Redesigning a minibinder against an archaeal LpdD-like chaperone-like domain

The target was an LpdD-like chaperone-like domain-containing protein from Archaea: MWFEGKGRTAVWCSLVKLGDGLVFCIGGGDETHIGAVSVAVPYKQKDNEWSVSTSTITLPYHRDDVLTRIMTEKVAKATGKVVVAVGGVHLEGAARNEIDEVVRNMEKLAERVAAELRTSVATDTVK

The starting design was a 64-residue minibinder, and it served as the first template: VKEEELTEEEFDKALDEFEKFAEENDVLYYVVRHYDDDDGTEYALIYFFKDGDLIPVFYFLLKR

Predicted starting complex, target first:
Amino acid sequence: MWFEGKGRTAVWCSLVKLGDGLVFCIGGGDETHIGAVSVAVPYKQKDNEWSVSTSTITLPYHRDDVLTRIMTEKVAKATGKVVVAVGGVHLEGAARNEIDEVVRNMEKLAERVAAELRTSVATDTVK
Amino acid sequence: VKEEELTEEEFDKALDEFEKFAEENDVLYYVVRHYDDDDGTEYALIYFFKDGDLIPVFYFLLKR
Repeated sequence: MWFEGKGRTAVWCSLVKLGDGLVFCIGGGDETHIGAVSVAVPYKQKDNEWSVSTSTITLPYHRDDVLTRIMTEKVAKATGKVVVAVGGVHLEGAARNEIDEVVRNMEKLAERVAAELRTSVATDTVK
Repeated sequence: VKEEELTEEEFDKALDEFEKFAEENDVLYYVVRHYDDDDGTEYALIYFFKDGDLIPVFYFLLKR
């Protein structure tokens, strides 16, 4: 389980491995909810980074798609695995800077997770 | 079925207007987005239900 940020703009994620695929739950803010789901599918590799195709479903009245996209894309690009992320955050009466901070925190969180998982995947690419 | 090329900002405005319509009329809907690294273009579909039918509205989003 990983955490990023402080106070009401903090975010977290947890991981379940599904065969060779990765499934993340993401949350944070004043309240965690299911607002979106993303899947990123890697399809070619160049210079230690994968190209991905991402699809996202966003539930009615939610805009959490930016958060699930960030997690799936960064982790799939780093690992070459199929990645799913589901969840979202609610900020009651959020100011614009608080929304931007949540997005930045998710970006930092995803970068840390991707870096940790890339290390474990490197042993799987032996000739 | 409606197909338009929009900026992200234009799509957000269209979605805001649709959300008001959906709330006022008790319309069930969801939004699907697809993006590919090589294409750089994202597209979105709004699926909503009217009289037992599933109706898509399609947008091209030119850049993220």

The structures and every binding effect described here were computed; nothing was measured.

The site on the target combined a strand, Ser51 to Thr58, with the loop that follows it, Leu59 to Tyr61. Beside these lay Tyr43 and a helical face carrying Arg63, Arg69, Glu73 and Lys77. In the starting model, the binder's second strand ran along the target strand, with backbone hydrogen bonds from Val31, Arg33 and Tyr35 to Thr58, Thr56 and Thr54. The binder's first helix placed Asp16 and Glu19 against Arg63. Its Tyr29 covered Pro60 and Tyr61, Asp37 reached Val52 and Lys77, and Arg64 paired with Glu73. Each mutant below was compared with the template of the moment, which changed only when a mutant was predicted to bind better.

1. The first mutant was E5D + F11Y + R33S. Glu5 and Phe11 had no steady contact with the target, while Arg33, in the second strand, shared a backbone hydrogen bond with Thr56 and a salt bridge with Asp65. The mutant was predicted to impair binding, and the template stayed. Its interface could not be modelled reliably. Serine has no charge to offer Asp65, but whether that loss mattered cannot be separated from the other swaps.

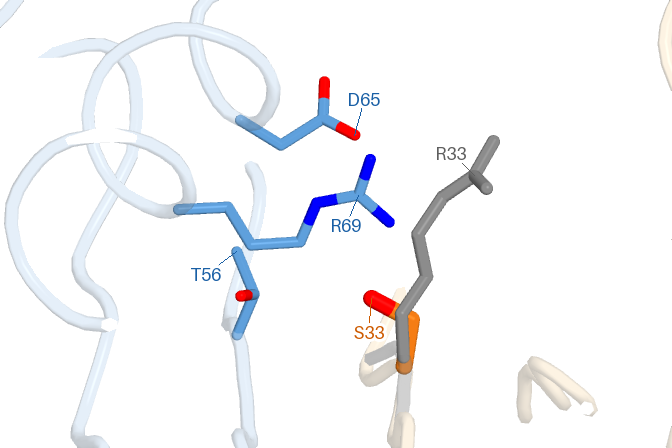
Close-up of R33S, with the old side chain gray, the new one orange, and the target's Thr56, Asp65 and Arg69 blue. In every panel, a dashed line is a polar contact in that particular model; some don't hold up in repeat predictions, and the text doesn't count them.

2. Next came E19L + R33F + H34N. Glu19, on the helix, packed against Tyr61 and formed a salt bridge with Arg63. Arg33 held Thr56 and Asp65, and His34 hydrogen-bonded to Ser55. This mutant was expected to be a much weaker binder, so the template was kept. No trustworthy model of the new contacts emerged. Leucine cannot pair with the charge of Arg63, which probably counted against it.

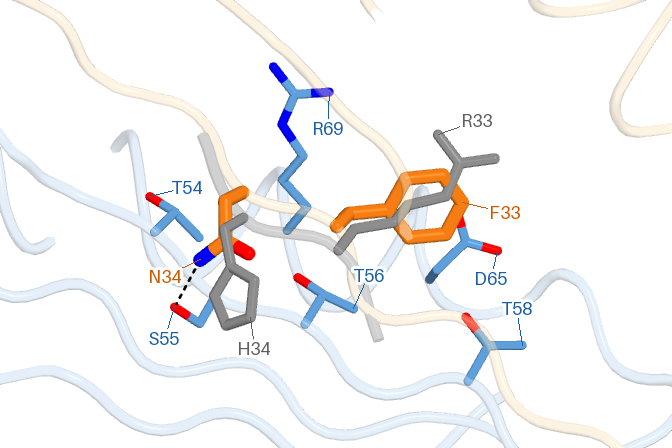
R33F and H34N, drawn with target residues Thr54, Ser55, Thr56, Thr58, Asp65 and Arg69.

3. The mutant E23N + D36L + D38N altered the helix and the end of the second strand. Glu23 packed on Tyr61 and bonded to it through its backbone. Asp36 packed on and hydrogen-bonded to Tyr43, and Asp38 touched Tyr43 while forming a salt bridge with Lys44. A predicted loss followed, and the template did not change. Asn23 kept its contacts, Leu36 moved onto Ser53, and Asn38 lost its hold on the target. Leucine's inability to hydrogen-bond to Tyr43 may be part of the reason.

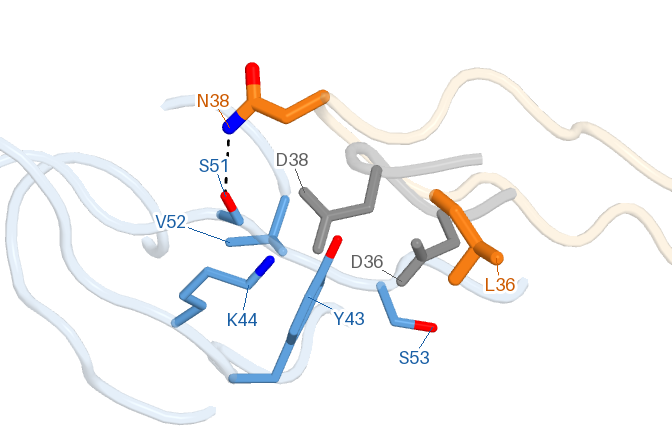
D38N and D36L, drawn with target residues Tyr43, Lys44, Ser51, Val52 and Ser53.

4. R33H + D38T + R64V touched three charged positions. Arg33 bonded to Thr56 and Asp65, Asp38 to Tyr43 and Lys44, and Arg64, at the chain's end, formed a salt bridge with Glu73 despite lying near the like-charged Arg69. Binding was predicted to diminish greatly, and the template held. The model gave no dependable view of the replacements. Valine cannot form a salt bridge with Glu73, a likely contributor among the three swaps.

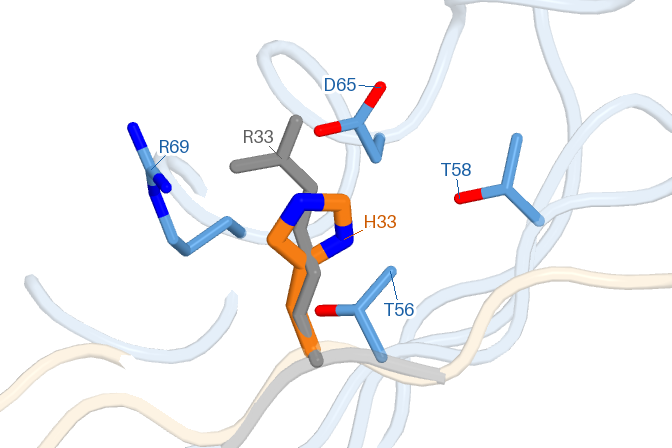
R33H, drawn with target residues Thr56, Thr58, Asp65 and Arg69.

5. In D16S + R33H + D37N, the helix lost an acid that paired with Arg63, and the strand lost the arginine that bonded to Thr56 and Asp65. The third swap fell on Asp37, in the loop after the strand, which packed on Ser51 and Val52, bonded to Val52, and formed a salt bridge with Lys77. The combination was predicted to be very harmful, leaving the template as it was. Its contacts could not be placed with confidence. Serine and asparagine are both uncharged, so the pairings with Arg63 and Lys77 were probably lost.

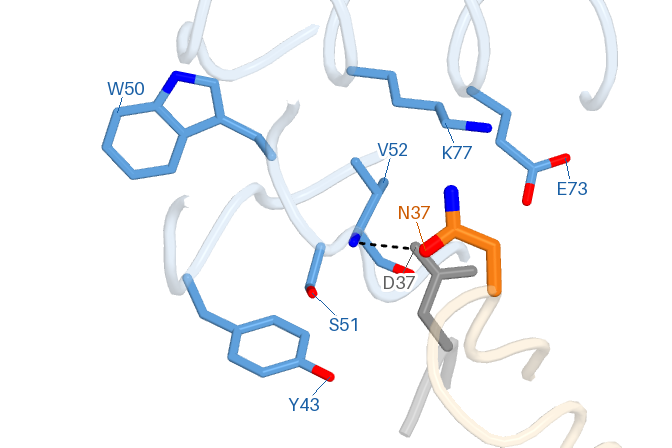
D37N, drawn with target residues Tyr43, Trp50, Ser51, Val52, Glu73 and Lys77.

6. Y35R + D38K + F58K introduced three basic residues. Tyr35 contributed a backbone hydrogen bond to Thr54, Asp38 contacted Tyr43 and Lys44, and Phe58, in the fourth strand, had no steady contact with the target. This mutant was predicted to improve binding and became the new template. Arg35 kept the bond to Thr54, packed on Arg69 and formed a salt bridge with Glu73, while Lys38 kept only a backbone bond to Tyr43. Arginine's charge suits Glu73, though it also sits near the like charge of Arg69, and the share of each swap is unknown.

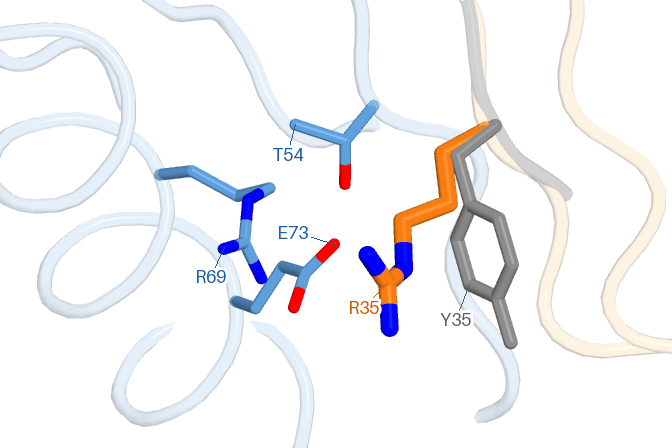
Y35R, drawn with target residues Thr54, Arg69 and Glu73.

7. With Y29K + Y30W + K38V, attention moved to the start of the second strand. Tyr29 packed on Pro60 and Tyr61, and its side chain bonded to the backbone of Tyr61. Tyr30 packed on Leu59 and Pro60, and Lys38 bonded to Tyr43 through its backbone. The mutant was expected to be a far weaker binder and was not carried forward. Where the new side chains settled remained unclear. Lysine lacks the aromatic ring that Tyr29 laid against the loop, which may explain some of the loss.

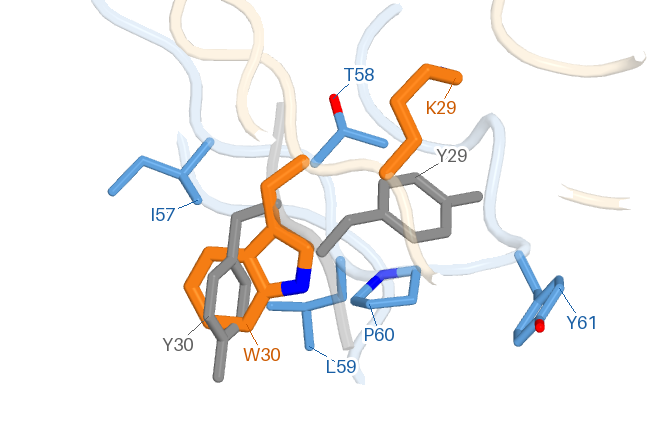
Y30W and Y29K, drawn with target residues Ile57, Thr58, Leu59, Pro60 and Tyr61.

8. E23L + V27M + R33S followed. Glu23 packed on and bonded to Tyr61, Val27 made only marginal contact with that residue, and Arg33 held Thr56 and Asp65. Binding was predicted to be impaired, so the template stood. Leu23 scarcely met Tyr61, although Met27 now bonded to it through its backbone. Ser33 kept the bond to Thr56 without the salt bridge. Elsewhere, Arg35 no longer packed on Arg69, and Lys38 let go of Tyr43. The contact changes were mixed and single out no cause.

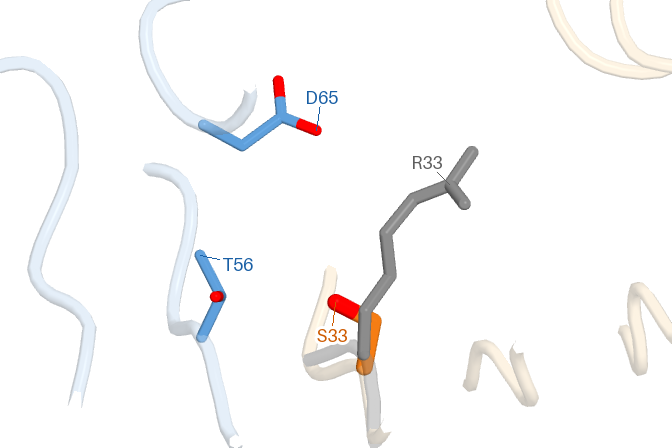
R33S, drawn with target residues Thr56 and Asp65.

9. R35D + D36T + D37W changed three neighbors. Arg35 bonded to Thr54, packed on Arg69 and paired with Glu73. Asp36 held Tyr43, and Asp37 joined Val52 and Lys77. A large predicted loss resulted, and the template remained in place. The new interface was too uncertain to read. Aspartate at position 35 would bring a negative charge toward Glu73, a plausible source of repulsion.

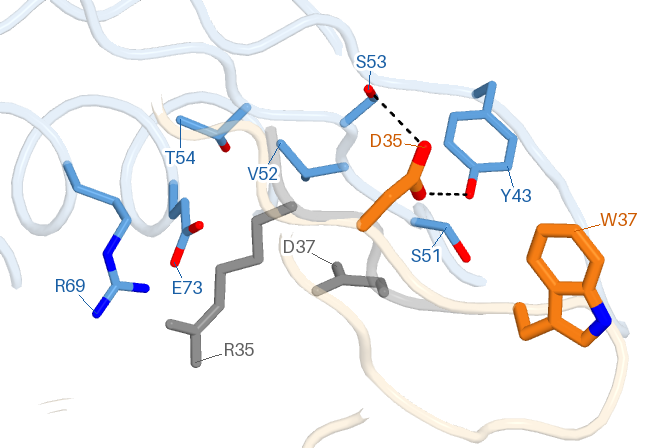
R35D and D37W, drawn with target residues Tyr43, Ser51, Val52, Ser53, Thr54, Arg69 and Glu73.

10. The swaps in R33L + R35N + D37E again fell along the second strand and its loop. Arg33 was bonded to Thr56 and Asp65, Arg35 to Thr54 and Glu73, and Asp37 to Val52 and Lys77. The outcome was predicted to be strongly harmful, and the template was retained. No reliable contacts could be assigned. Glutamate preserves the charge at position 37, so its greater length may be what suited the site poorly, though the other swaps could equally be to blame.

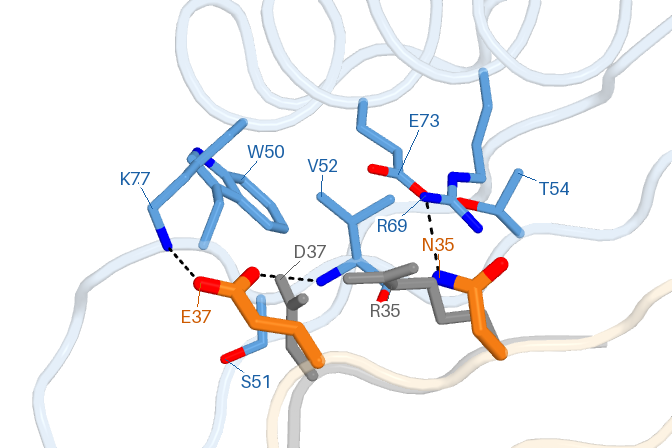
D37E and R35N, drawn with target residues Trp50, Ser51, Val52, Thr54, Arg69, Glu73 and Lys77.

11. Y29R + R35M + D37E paired the same glutamate with two other swaps. Tyr29 covered Pro60 and Tyr61, Arg35 bonded to Thr54 and Glu73, and Asp37 held Val52 and Lys77. Predicted binding fell sharply, and the template was unchanged. The modelled arrangement was again unreliable. Like lysine, arginine at position 29 has no aromatic ring to set against Pro60 and Tyr61, which probably hurt.

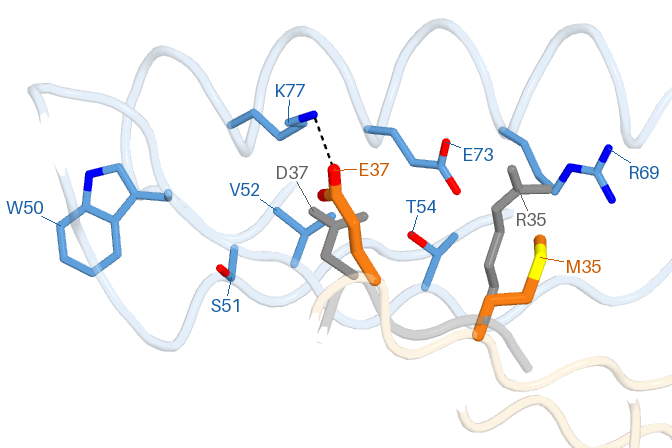
R35M and D37E, drawn with target residues Trp50, Ser51, Val52, Thr54, Arg69, Glu73 and Lys77.

12. R35Y + A44V + P56D returned position 35 to its original tyrosine. Arg35 had bonded to Thr54, packed on Arg69 and paired with Glu73, whereas Ala44 and Pro56, in the third and fourth strands, had no steady contact with the target. The mutant was predicted to boost binding and became the template. Tyr35 kept only the backbone bond to Thr54. Arg64 now paired with Glu73, while both Arg33 and Arg64 lay near Arg69. These contacts do not explain the gain.

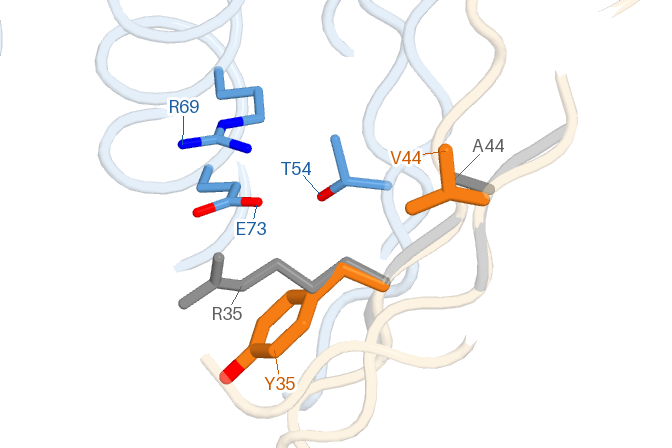
R35Y and A44V, drawn with target residues Thr54, Arg69 and Glu73.

13. E19K + E23D + V31I combined two helix swaps with one in the strand. Glu19 packed on Tyr61 and paired with Arg63, Glu23 packed on and bonded to Tyr61, and Val31 shared a backbone bond with Thr58. The mutant was expected to bind far more weakly, and the template was kept. Lys19 and Asp23 still touched Tyr61, and Ile31 kept its bond, but Leu15 and Asp16 lost their contacts with Arg63. Lysine placed a like charge near Arg63, a probable cause of the disruption.

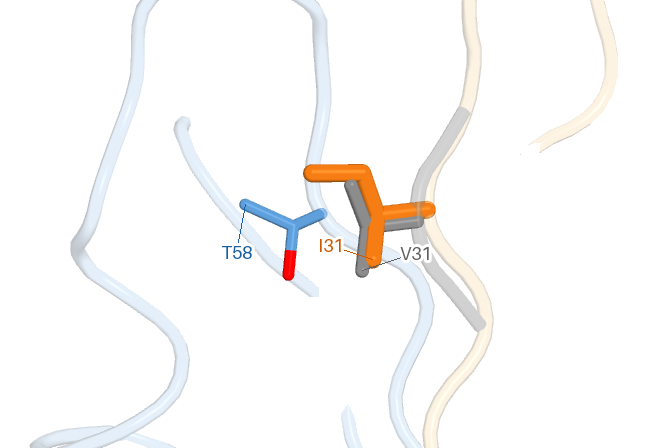
V31I, drawn with target residue Thr58.

14. L28Y + Y29F + R33Y put aromatic residues at three strand positions. Leu28 only grazed Pro60. Tyr29 packed on Pro60 and Tyr61 and bonded to the backbone of Tyr61, and Arg33 held Thr56 and Asp65 while lying near Arg69. The prediction was a severe loss, so the template did not move. The new contacts could not be resolved. Phenylalanine keeps the ring of Tyr29 but lacks its hydroxyl, so the side-chain hydrogen bond to Tyr61 could not survive.

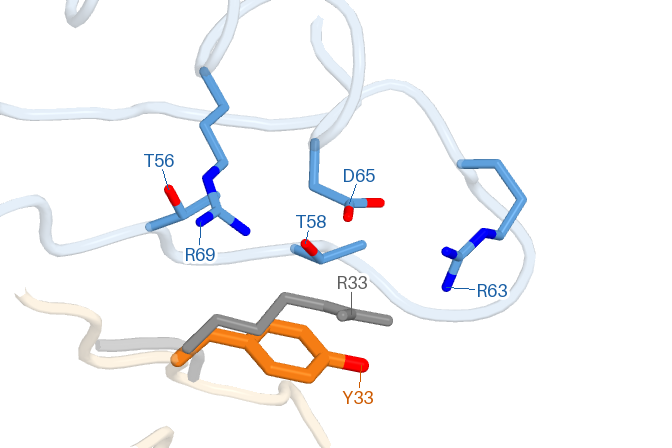
R33Y, drawn with target residues Thr56, Thr58, Arg63, Asp65 and Arg69.

15. E19K + L28I + D37S came next. Glu19 packed on Tyr61 and paired with Arg63, Leu28 lay at the edge of Pro60, and Asp37 bonded to Val52 and formed a salt bridge with Lys77. Binding was predicted to drop markedly, and the template stayed. Ser37 kept the bonds to Val52 but not the salt bridge, while Leu15 and Asp16 again lost Arg63. Lysine's like charge beside Arg63 and serine's lack of charge opposite Lys77 are the likeliest reasons.

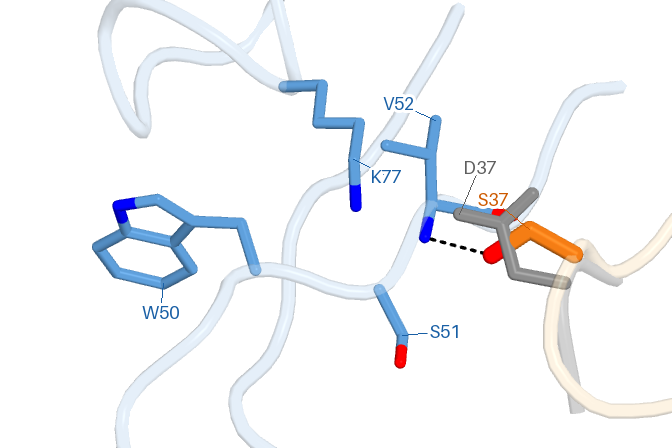
D37S, drawn with target residues Trp50, Ser51, Val52 and Lys77.

16. E23K + R33S + L45F spanned the helix and two strands. Glu23 packed on Tyr61 and bonded to it through its backbone. Arg33 held Thr56 and Asp65 but also lay near Arg69, and Leu45 had no steady contact with the target. The mutant was expected to be a stronger binder and became the template. Lys23 still packed on Tyr61, Ser33 kept the backbone bond to Thr56, and Tyr35 now packed on Glu73. Removing a positive charge from near Arg69 may have helped, though the swaps were not tested apart.

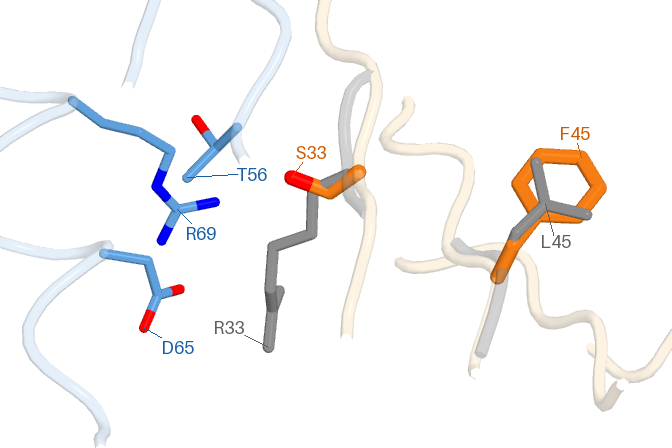
R33S and L45F, drawn with target residues Thr56, Asp65 and Arg69.

17. V1M + K23E + V31I restored glutamate at position 23. Val1 had no steady contact, Lys23 packed on Tyr61, and Val31 shared a backbone bond with Thr58. The mutant was predicted to be harmful, and the template was retained. Glu23 bonded to Tyr61 through its backbone but no longer packed on it, while Ile31 kept the bond to Thr58. Such small changes do not identify the cause.

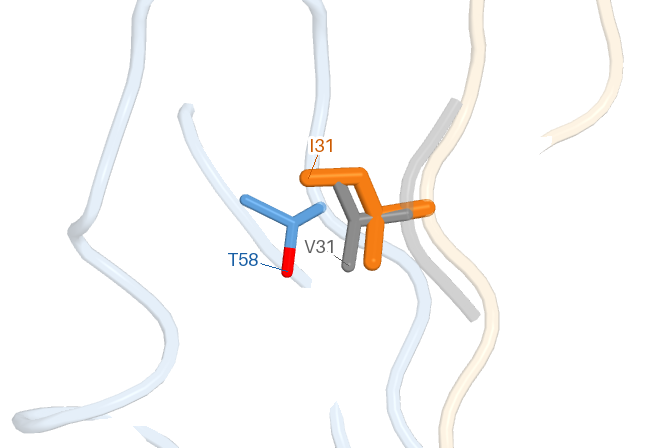
V31I, drawn with target residue Thr58.

18. D12Y + A22L + Y30T altered two helix positions and one in the strand. Asp12 formed a salt bridge with Arg63, Ala22 packed on Tyr61, and Tyr30 packed on Leu59 and Pro60. Binding was predicted to be greatly impaired, so the template survived. Tyr12 packed on Arg63 and bonded to Asp65, Leu22 hardly met Tyr61, and Thr30 made only slight contact with Ile57 and Thr58. Threonine is smaller than tyrosine and has no ring, which probably cost the packing on the loop.

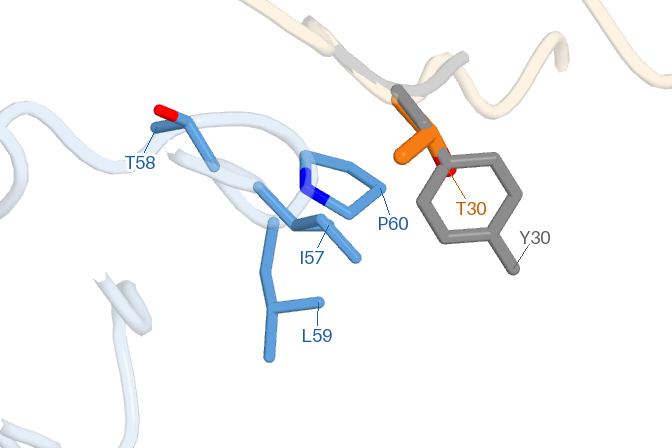
Y30T, drawn with target residues Ile57, Thr58, Leu59 and Pro60.

The best design of the run was therefore the mutant from trial 16, predicted to be a far stronger binder than the starting design. It differed from that design by E23K + R33S + D38K + A44V + L45F + P56D + F58K: VKEEELTEEEFDKALDEFEKFAKENDVLYYVVSHYDDKDGTEYVFIYFFKDGDLIDVKYFLLKR

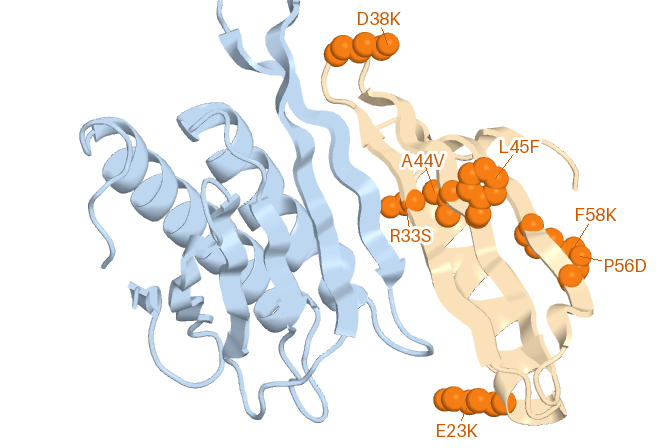
The whole final complex, with the target pale blue, the binder pale orange, and side chains that differ from the start shown as orange spheres.

What this target wants from a binder, as far as the predictions go, is first an acidic helix face against Arg63. Asp12, Asp16 and Glu19 supply it, and every mutant that replaced one of them was predicted to be much weaker. Lysine at position 19 looks especially unwise.

The predictions also favor aromatic residues over the target's loop. Tyr29 offers both a ring and a hydroxyl, and lysine, arginine and phenylalanine there all came with large predicted losses. Tyr30 is best kept too, since neither tryptophan nor threonine fared well. Along the strand, the backbone bonds to Thr54, Thr56 and Thr58 recur throughout. They tolerate some side-chain changes, but keeping them did not by itself secure a gain.

Asp37 deserves the most caution. Asparagine, serine, tryptophan and even glutamate accompanied large predicted losses, which suggests a need for a short acid near Val52 and Lys77. Asp36 for Tyr43 and Arg64 for Glu73 also seem worth keeping, on thinner evidence.

Other positions depend on context. Serine at position 33 appeared in weaker mutants before it joined the best one, whereas phenylalanine, histidine, leucine and tyrosine appeared only in much weaker ones. At position 35, arginine and tyrosine each accompanied a gain, but aspartate, asparagine and methionine did not. Lysine is favored at positions 23 and 38. The swaps at positions 44, 45, 56 and 58 made no steady contact and always arrived in company, so their own value remains open.